The starting design was an antibody Fv modelled against a DUF2622 domain-containing protein from Morganellaceae. Its heavy chain lay mainly across the target's strands and a neighbouring loop, and its light chain against the helices. All structures and binding effects described here, however plausible, were computed rather than measured.

Target: MVRYMVRVELHGAESNEYEKLHESMESIGLYKTLLSDTRRPLKLPQGTYQGESNLSAKELCFKVLKVASPLSKGSPSIIACALAGDWEAWLSFADR

Starting design: VH: EVQLVESGGGLVQPGGSLRLSCAASGFTVLNYWIHWVRQAPGKGLEWVARIHTYVAVKRYADSVKGRFTISADTSKNTAYLQMNSLRAEDTAVYYCAKEAGGFEPSGFDVWGQGTLVTVSS VL: DIQMTQSPSSLSASVGDRVTITCRASQDISLYFTNYLAWYQQKPGKAPKLLIYWASTLQSGVPSRFSGSGSGTDFTLTISSLQPEDFATYYCQQYFGLTYTFGQGTKVEIK

Structure prediction before any mutation:
């Protein structure tokens, strides 16, 4: 399993399309939230997801393209990055 | 060795409450989807709820929404199902189960032995 | 909710027979590289046992006479040569949506 950070930009989309994207990404093991050290959920920036996959970055991008394309006007922009051990984030809480 | 052990089943009156426990060993509950699945006597399997503590997501079957709450205590490596407003149709053996993968959905590779909940006047 | 319909509900077969069980999803549960379908075996008084996940991947320790196939909405579990220990109830299960669902089960009985 490889840990990924994935960024998706939907073109011409609003909050409703991003809500649908979050659900589709959950179905493929990519999540917009994670637990803080203080056990409160943190939210990733809009269109940003984290998770694990057995797929290569190329294969994961194609999978993400399939779920994101119906929600975007034109081809969505997708980055999938395998995380090394040295990464960090400064995030807002998802529960407020 | 990876194990799940359910407890807390019993006889309860309609409208009552019960809390089931699912104690895990050989893996960390924090990092996996934990599910509750029930089976009424002589019937098939019905998925009830799932939780992933690290990604902070809980999901419920429509039949139990608003009445049941799934939770986990990572310090005890245990998941729970709080069942409120119990009905006769909630009578079943309740299993807890673990998904094989930590994040990507991959089927339930470990199951507990089940605990019987009987809701009867 | 994605509904899962198994066929047949029950069947009788002899040791050595090829057994085929089908499962139909109410909507597409496949996504590019992955079919979000599992098959389970359950014997009386026991917890279910995972046989196959991702529609066709055999779980470790499961005999090679079990195989799975299909994509989209139509899936099949095959037992190539039925053994005495294979009489049980078999369930398909989708895990594509936000909520998961099982088929109603197929009981396989020895003739």
């Amino acid at each position: 399993m490889v840990r990924y950070m994935v960024r998706v930009e939907l073109h011409g989309a609003e909050s409703n399309e991003y809500e649908k994207l979050h659900e589709s990404m959950e179905s493929i093991g990519l999540y917009k939230t994670l637990l803080s050290d203080t056990r409160r959920p943190l939210k990733l920036p809009q269109g940003t997801y984290q998770g694990e996959s057995n797929l290569s970055a190329k294969e994961l991008c194609f999978k993400v393209l399939k779920v994101a394309s119906p929600l975007s006007k034109g081809s969505p922009s997708i980055i999938a990055c395998a995380l090394a051990g040295d990464w960090e984030a400064w995030l807002s809480f998802a529960d407020r | 060795e990876v194990q799940l052990v359910e407890s807390g089943g019993g006889l309860v009156q309609p409208g009552g409450s019960l809390r089931l426990s699912c104690a895990a060993s050989g893996f960390t509950v924090l990092n996996y989807w934990i599910h509750w699945v029930r089976q009424a006597p002589g019937k098939g399997l019905e998925w009830v709820a799932r939780i992933h503590t690290y990604v902070a997501v809980k999901r419920y079957a429509d039949s139990v929404k608003g009445r049941f709450t799934i939770s986990a205590d990572t310090s005890k490596n245990t998941a729970y199902l709080q069942m409120n407003s119990l009905r006769a149709e909630d009578t079943a053996v309740y299993y807890c189960a673990k998904e094989a993968g930590g994040f990507e959905p991959s089927g339930f590779d470990v199951w507990g032995q089940g605990t019987l909940v009987t809701v009867s006047s | 909710d994605i509904q899962m319909t198994q066929s047949p509900s029950s069947l009788s077969a002899s040791v050595g027979d090829r057994v085929t069980i089908t499962c139909r999803a109410s909507q597409d549960i496949s996504l590019y590289f992955t079919n979000y379908l599992a098959w389970y075996q359950q014997k009386p008084g026991k917890a279910p046992k995972l046989l196959i996940y991702w529609a066709s991947t055999l779980q470790s320790g499961v005999p090679s006479r079990f195989s799975g196939s299909g994509s989209g909405t139509d899936f099949t579990l095959t037992i190539s040569s039925l053994q005495p220990e294979d009489f049980a109830t078999y369930y398909c299960q989708q895990y594509f949506g936000l909520t998961y669902t099982f088929g109603q089960g197929t009981k396989v009985e020895i003739k």

Residues are numbered sequentially along each chain, not by an antibody scheme. In CDR-H2, heavy Y54 and V55 hydrogen-bonded to the target strand carrying T33 and L35, while heavy R50 and R59 formed salt bridges with target E26. Heavy W33, V55 and F103 surrounded target Y31. Target K63 met heavy E104 and several CDR-L1 residues, and CDR-L3 rested on target E23, E26 and S27.

Step 1 made the edit heavy V55→T. The valine had rested against target Y31 and shared a backbone hydrogen bond with target T33. Computed binding went down sharply, and the variant could not be placed reliably. Threonine keeps valine's shape but trades a methyl for a hydroxyl, so the site probably needs a nonpolar surface.

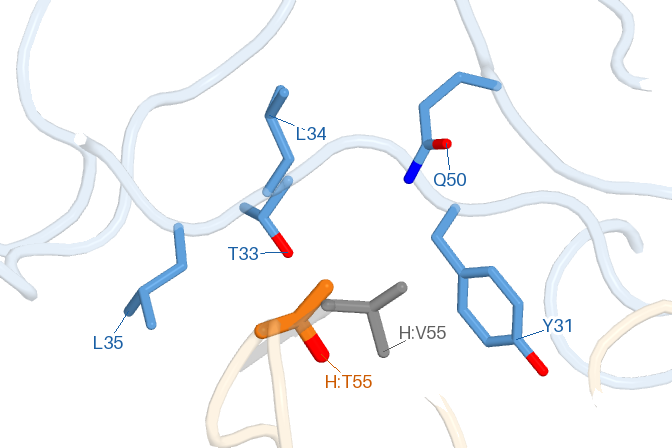
Heavy V55→T overlaid on the earlier pose near target Y31 and T33, with the old side chain gray, the new one orange and target residues blue. Only one of the repeated predictions is pictured each time, with dashes for its possible hydrogen bonds; the description keeps to bonds found in a majority of the models.

Step 2 combined heavy R50→V + heavy F103→L + light F33→E. The arginine had paired with target E26, heavy F103 had covered target Y31, G51 and E52, and light F33 had grazed target E59. Predicted affinity was far lower, with no dependable binding mode. Removing a salt bridge and placing an acid near a glutamate could both have hurt, but the edits were not separated.

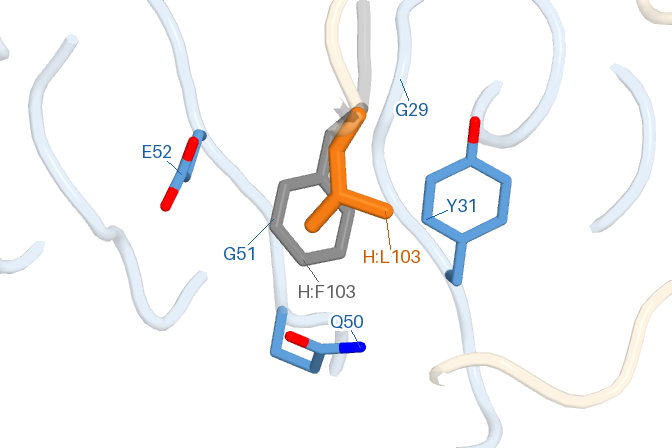
Heavy F103→L overlaid on the earlier pose, beside target Y31, G51 and E52.

Step 3 tested light F96→V, at a CDR-L3 position with a backbone hydrogen bond to target S27. Computed binding went down. That bond survived, but light L31 lost contact with target K63, and light L98 with target E26. The short, β-branched valine may have shifted the neighbouring loops.

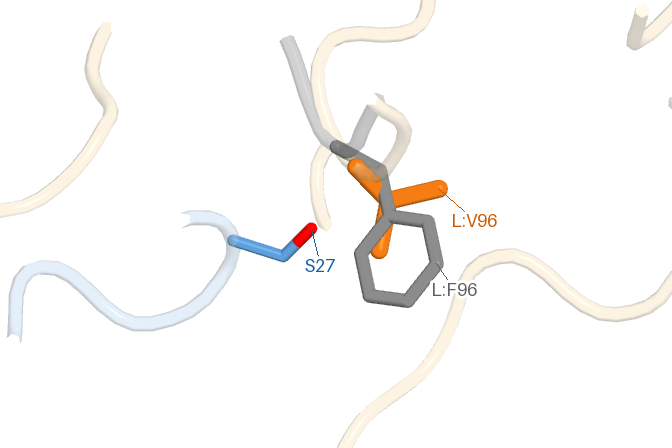
Light F96→V beside target S27.

Step 4 introduced heavy F103→R + light Y32→I + light Y36→H. The phenylalanine had lain on target Y31, G51 and E52, light Y32 had leaned on target F62 and K63, and light Y36 had hydrogen-bonded to that lysine. The result was a much lower predicted affinity and an uncertain pose. Altering aromatic contacts on both chains at once may have removed too much support.

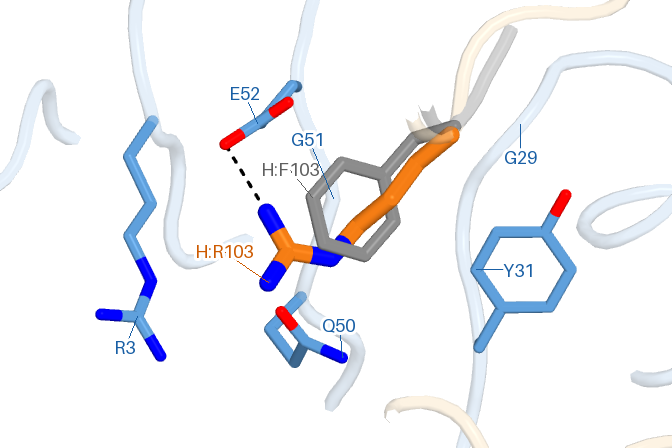
Heavy F103→R among target R3, Y31, G51 and E52.

Step 5 changed the same CDR-H3 phenylalanine alone, heavy F103→W. Computed binding stayed about level, and the edit was not kept. Tryptophan retained the backbone hydrogen bond to target Y31 and reached target R3 and Q50, but no longer lay against the tyrosine. Gains and losses plausibly cancelled.

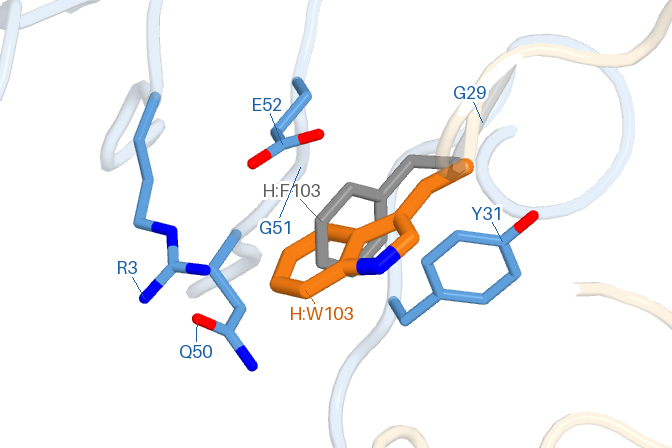
Heavy F103→W among target R3, Y31, Q50, G51 and E52.

Step 6 made light T34→D, replacing a CDR-L1 threonine that had hydrogen-bonded to target K63. Predicted affinity was higher, and this variant became the current lead. The aspartate sat against the lysine in a salt bridge, while light Y36 gained contact with target S27, including a hydrogen bond to its backbone. Giving the positive lysine a charged partner was the likely benefit.

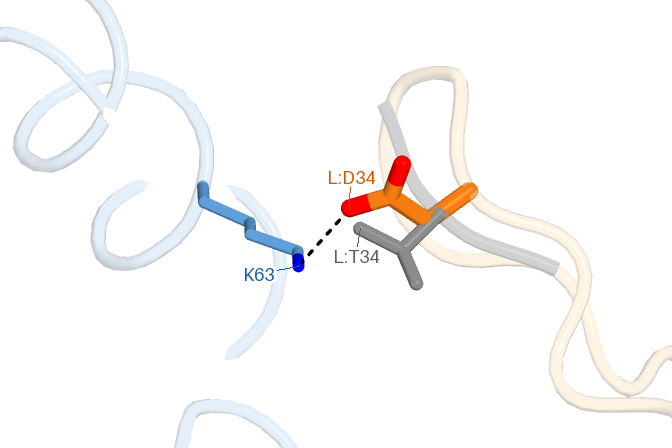
Light T34→D beside target K63.

Step 7 applied heavy V57→M + heavy R59→K + light Y32→D. The valine had only skimmed target E26 and Y31, the arginine had paired with target E26, and the tyrosine had covered target F62 and K63. Computed binding went down steeply from the current lead. Methionine made fuller contact and lysine kept the salt bridge, but light D32 touched only target K66, and light D34 no longer nestled against target K63. Losing the aromatic cover on that helix may have contributed.

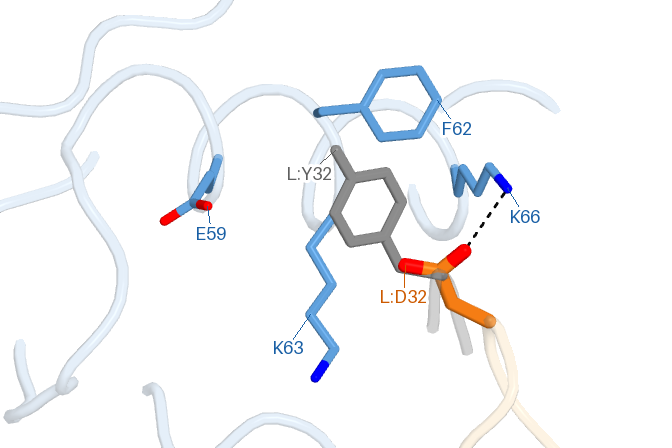
Light Y32→D near target E59, F62, K63 and K66.

Step 8 returned to the valine beside target Y31 and T33, with heavy V55→L. Predicted affinity was far lower, and no trustworthy pose emerged. Since both polar threonine and larger leucine fared poorly, the position appeared to need valine's compact shape as well as its hydrophobicity.

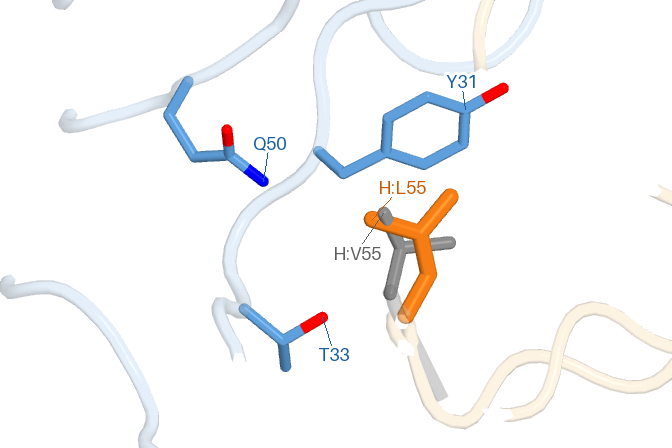
Heavy V55→L near target Y31, T33 and Q50.

Step 9 joined heavy L30→F + light D34→V + light F96→E. The leucine had brushed target L35 and R39, the aspartate had paired with target K63, and the phenylalanine had shared a backbone hydrogen bond with target S27. Computed binding went down a long way, leaving the placement unresolved. Valine could not maintain the salt bridge, a plausible cause, although either accompanying edit might also have mattered.

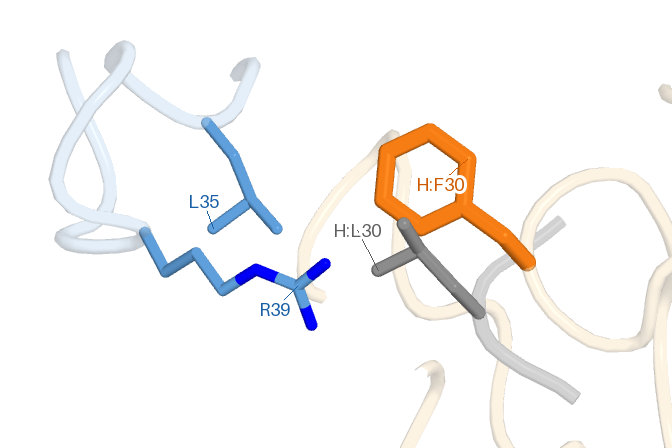
Heavy L30→F near target L35 and R39.

Step 10 isolated heavy R59→K, at one of the arginines paired with target E26. Predicted affinity was lower, though less so than in step 7. Lysine held its own salt bridge, but that of heavy R50 disappeared, as did light-chain contacts with target S27 and I28. Arginine's broad guanidinium group may hold the glutamate where both partners can reach it.

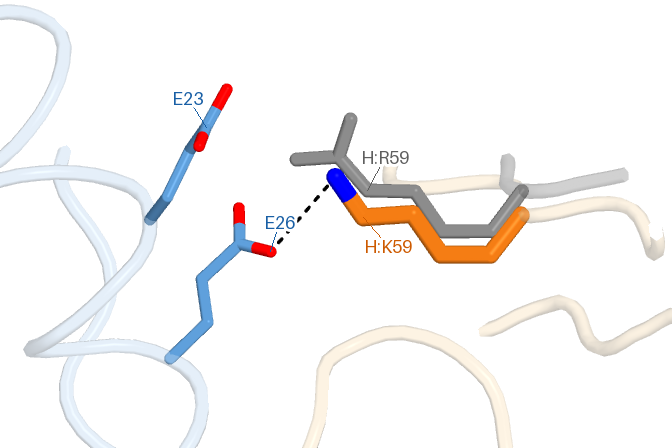
Heavy R59→K near target E23 and E26.

Step 11 made light L31→V, shortening a leucine that touched target I28, K63, K66 and V67 in the current lead. Computed binding went up, and the edit was carried forward. Valine kept all of these neighbours except target K66. Heavy P105 and light Y36 shifted their contacts from target S27 to I28, with the proline also reaching target G29. The smaller side chain may have let the loops settle around the hydrophobic isoleucine.

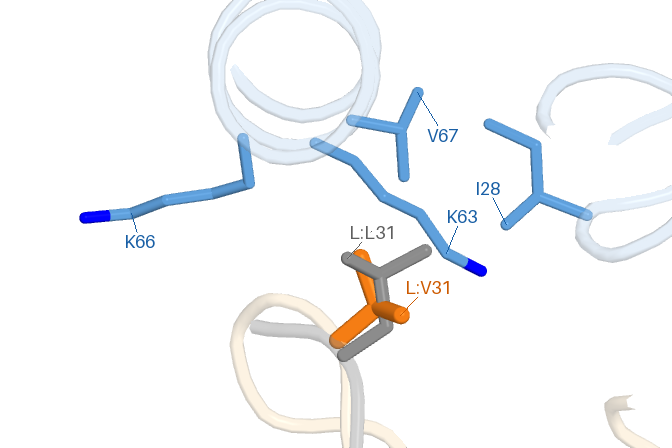
Light L31→V among target I28, K63, K66 and V67.

Step 12 tried heavy T53→P, at a CDR-H2 position in glancing contact with target L35. Predicted affinity was essentially unchanged, so threonine stayed. Proline was equally peripheral, and the loop apparently tolerated its more rigid backbone.

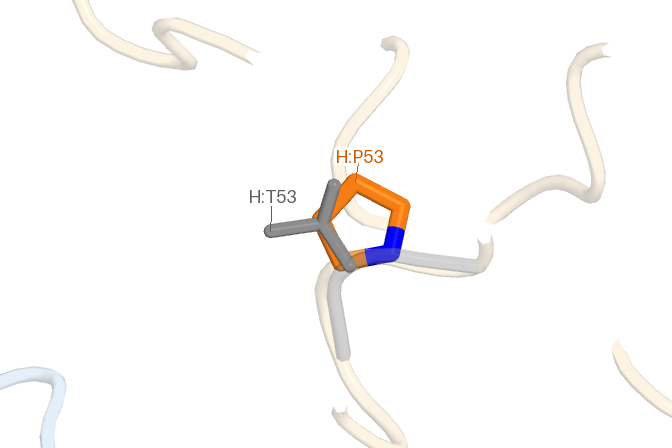
Heavy T53→P, with no target residue near enough to be drawn.

Step 13 revisited the salt bridge to target E26 with heavy R59→Y. Computed binding went down. Tyrosine lay against the glutamate and hydrogen-bonded to it, but heavy R50 lost its salt bridge there and light L98 its contact. Together with the lysine result, this suggested that both the charge and the geometry of arginine mattered.

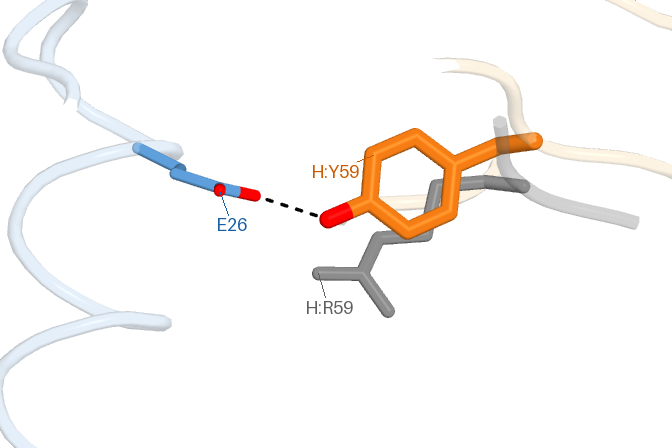
Heavy R59→Y beside target E26.

Step 14 combined heavy A56→V + heavy F103→M + light F33→I. The alanine had touched target P41, heavy F103 had covered target Y31, G51 and E52, and light F33 had lacked a consistent partner. Predicted affinity was higher, making this variant the current lead. Valine added target L34 and L35, and isoleucine found target L55. Methionine kept the earlier contacts while adding target Q50 and a backbone hydrogen bond with target E52. Better hydrophobic fit probably helped, but no single edit could be credited.

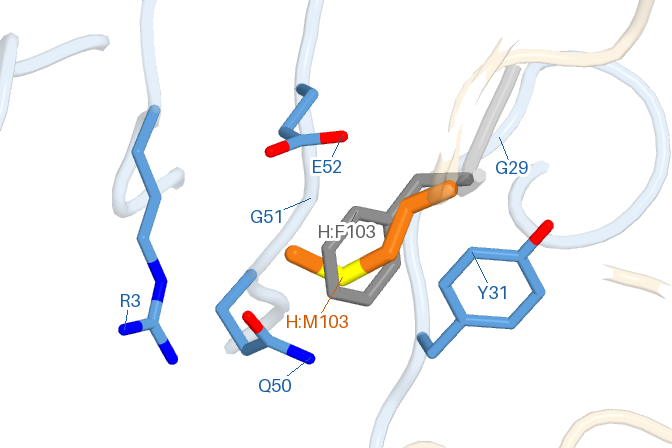
Heavy F103→M among target Y31, Q50, G51 and E52.

Step 15 tested light F96→R, where phenylalanine now rested on target S27 as well as sharing a backbone hydrogen bond with it. Computed binding hardly moved, and the current lead was retained. Arginine hydrogen-bonded to the same serine, while contacts elsewhere with target I28, Q50 and S53 were lost. The contacts did not explain why those losses cost so little.

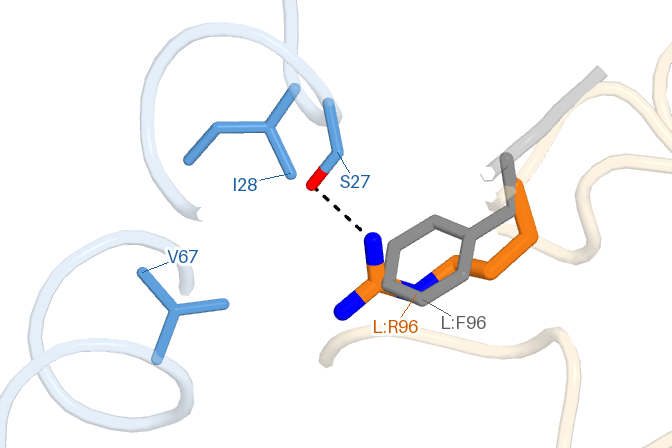
Light F96→R near target S27, I28 and V67.

Step 16 made light F96→L at the same contact with target S27. Predicted affinity was about the same, and the edit was set aside. Leucine reproduced both interactions with the serine, although light V31 lost touch with target V67. An aromatic ring thus seemed dispensable, and the earlier valine may have suffered from its β-branching, though it was tested on a different background.

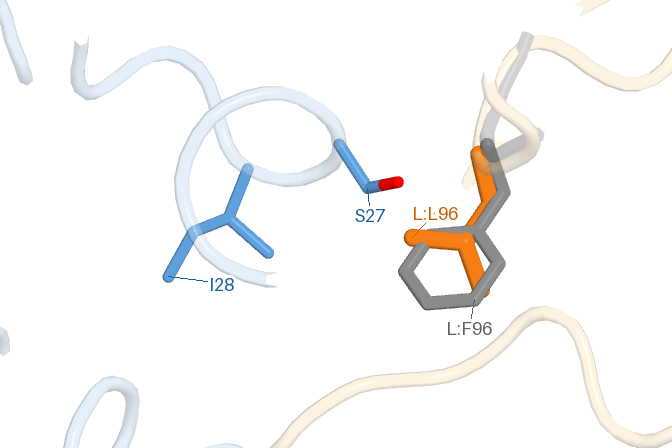
Light F96→L near target S27 and I28.

The best design overall came from step 14 and carried heavy A56→V + heavy F103→M + light L31→V + light F33→I + light T34→D. Its predicted affinity was far higher than that of the starting design, and its interface was modelled with confidence.

Final design: VH: EVQLVESGGGLVQPGGSLRLSCAASGFTVLNYWIHWVRQAPGKGLEWVARIHTYVVVKRYADSVKGRFTISADTSKNTAYLQMNSLRAEDTAVYYCAKEAGGMEPSGFDVWGQGTLVTVSS VL: DIQMTQSPSSLSASVGDRVTITCRASQDISVYIDNYLAWYQQKPGKAPKLLIYWASTLQSGVPSRFSGSGSGTDFTLTISSLQPEDFATYYCQQYFGLTYTFGQGTKVEIK

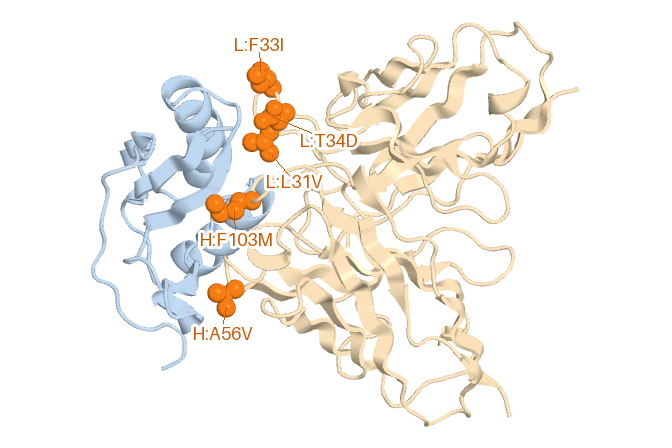
The whole final complex, with the target pale blue, the binder pale orange and side chains that differ from the start as orange spheres.

On the heavy chain, the predictions favored arginines at 50 and 59 facing target E26, and a compact, nonpolar valine at 55 against target Y31. Heavy W33 and Y54, never varied, held target Y31 and the adjacent strand. Heavy 103 accepted the large hydrophobic phenylalanine, tryptophan or methionine, the last favored jointly with heavy V56 and light I33, which reached target leucines. On the light chain, the predictions favored aspartate at 34 for target K63, flanked by tyrosines at 32 and 36, and valine at 31 beside target I28. They argued against threonine or leucine at heavy 55, lysine or tyrosine at heavy 59, and valine at light 96. Combinations that removed heavy R50 or light Y32, D34 or Y36 were also disfavored, although their individual costs remained unresolved.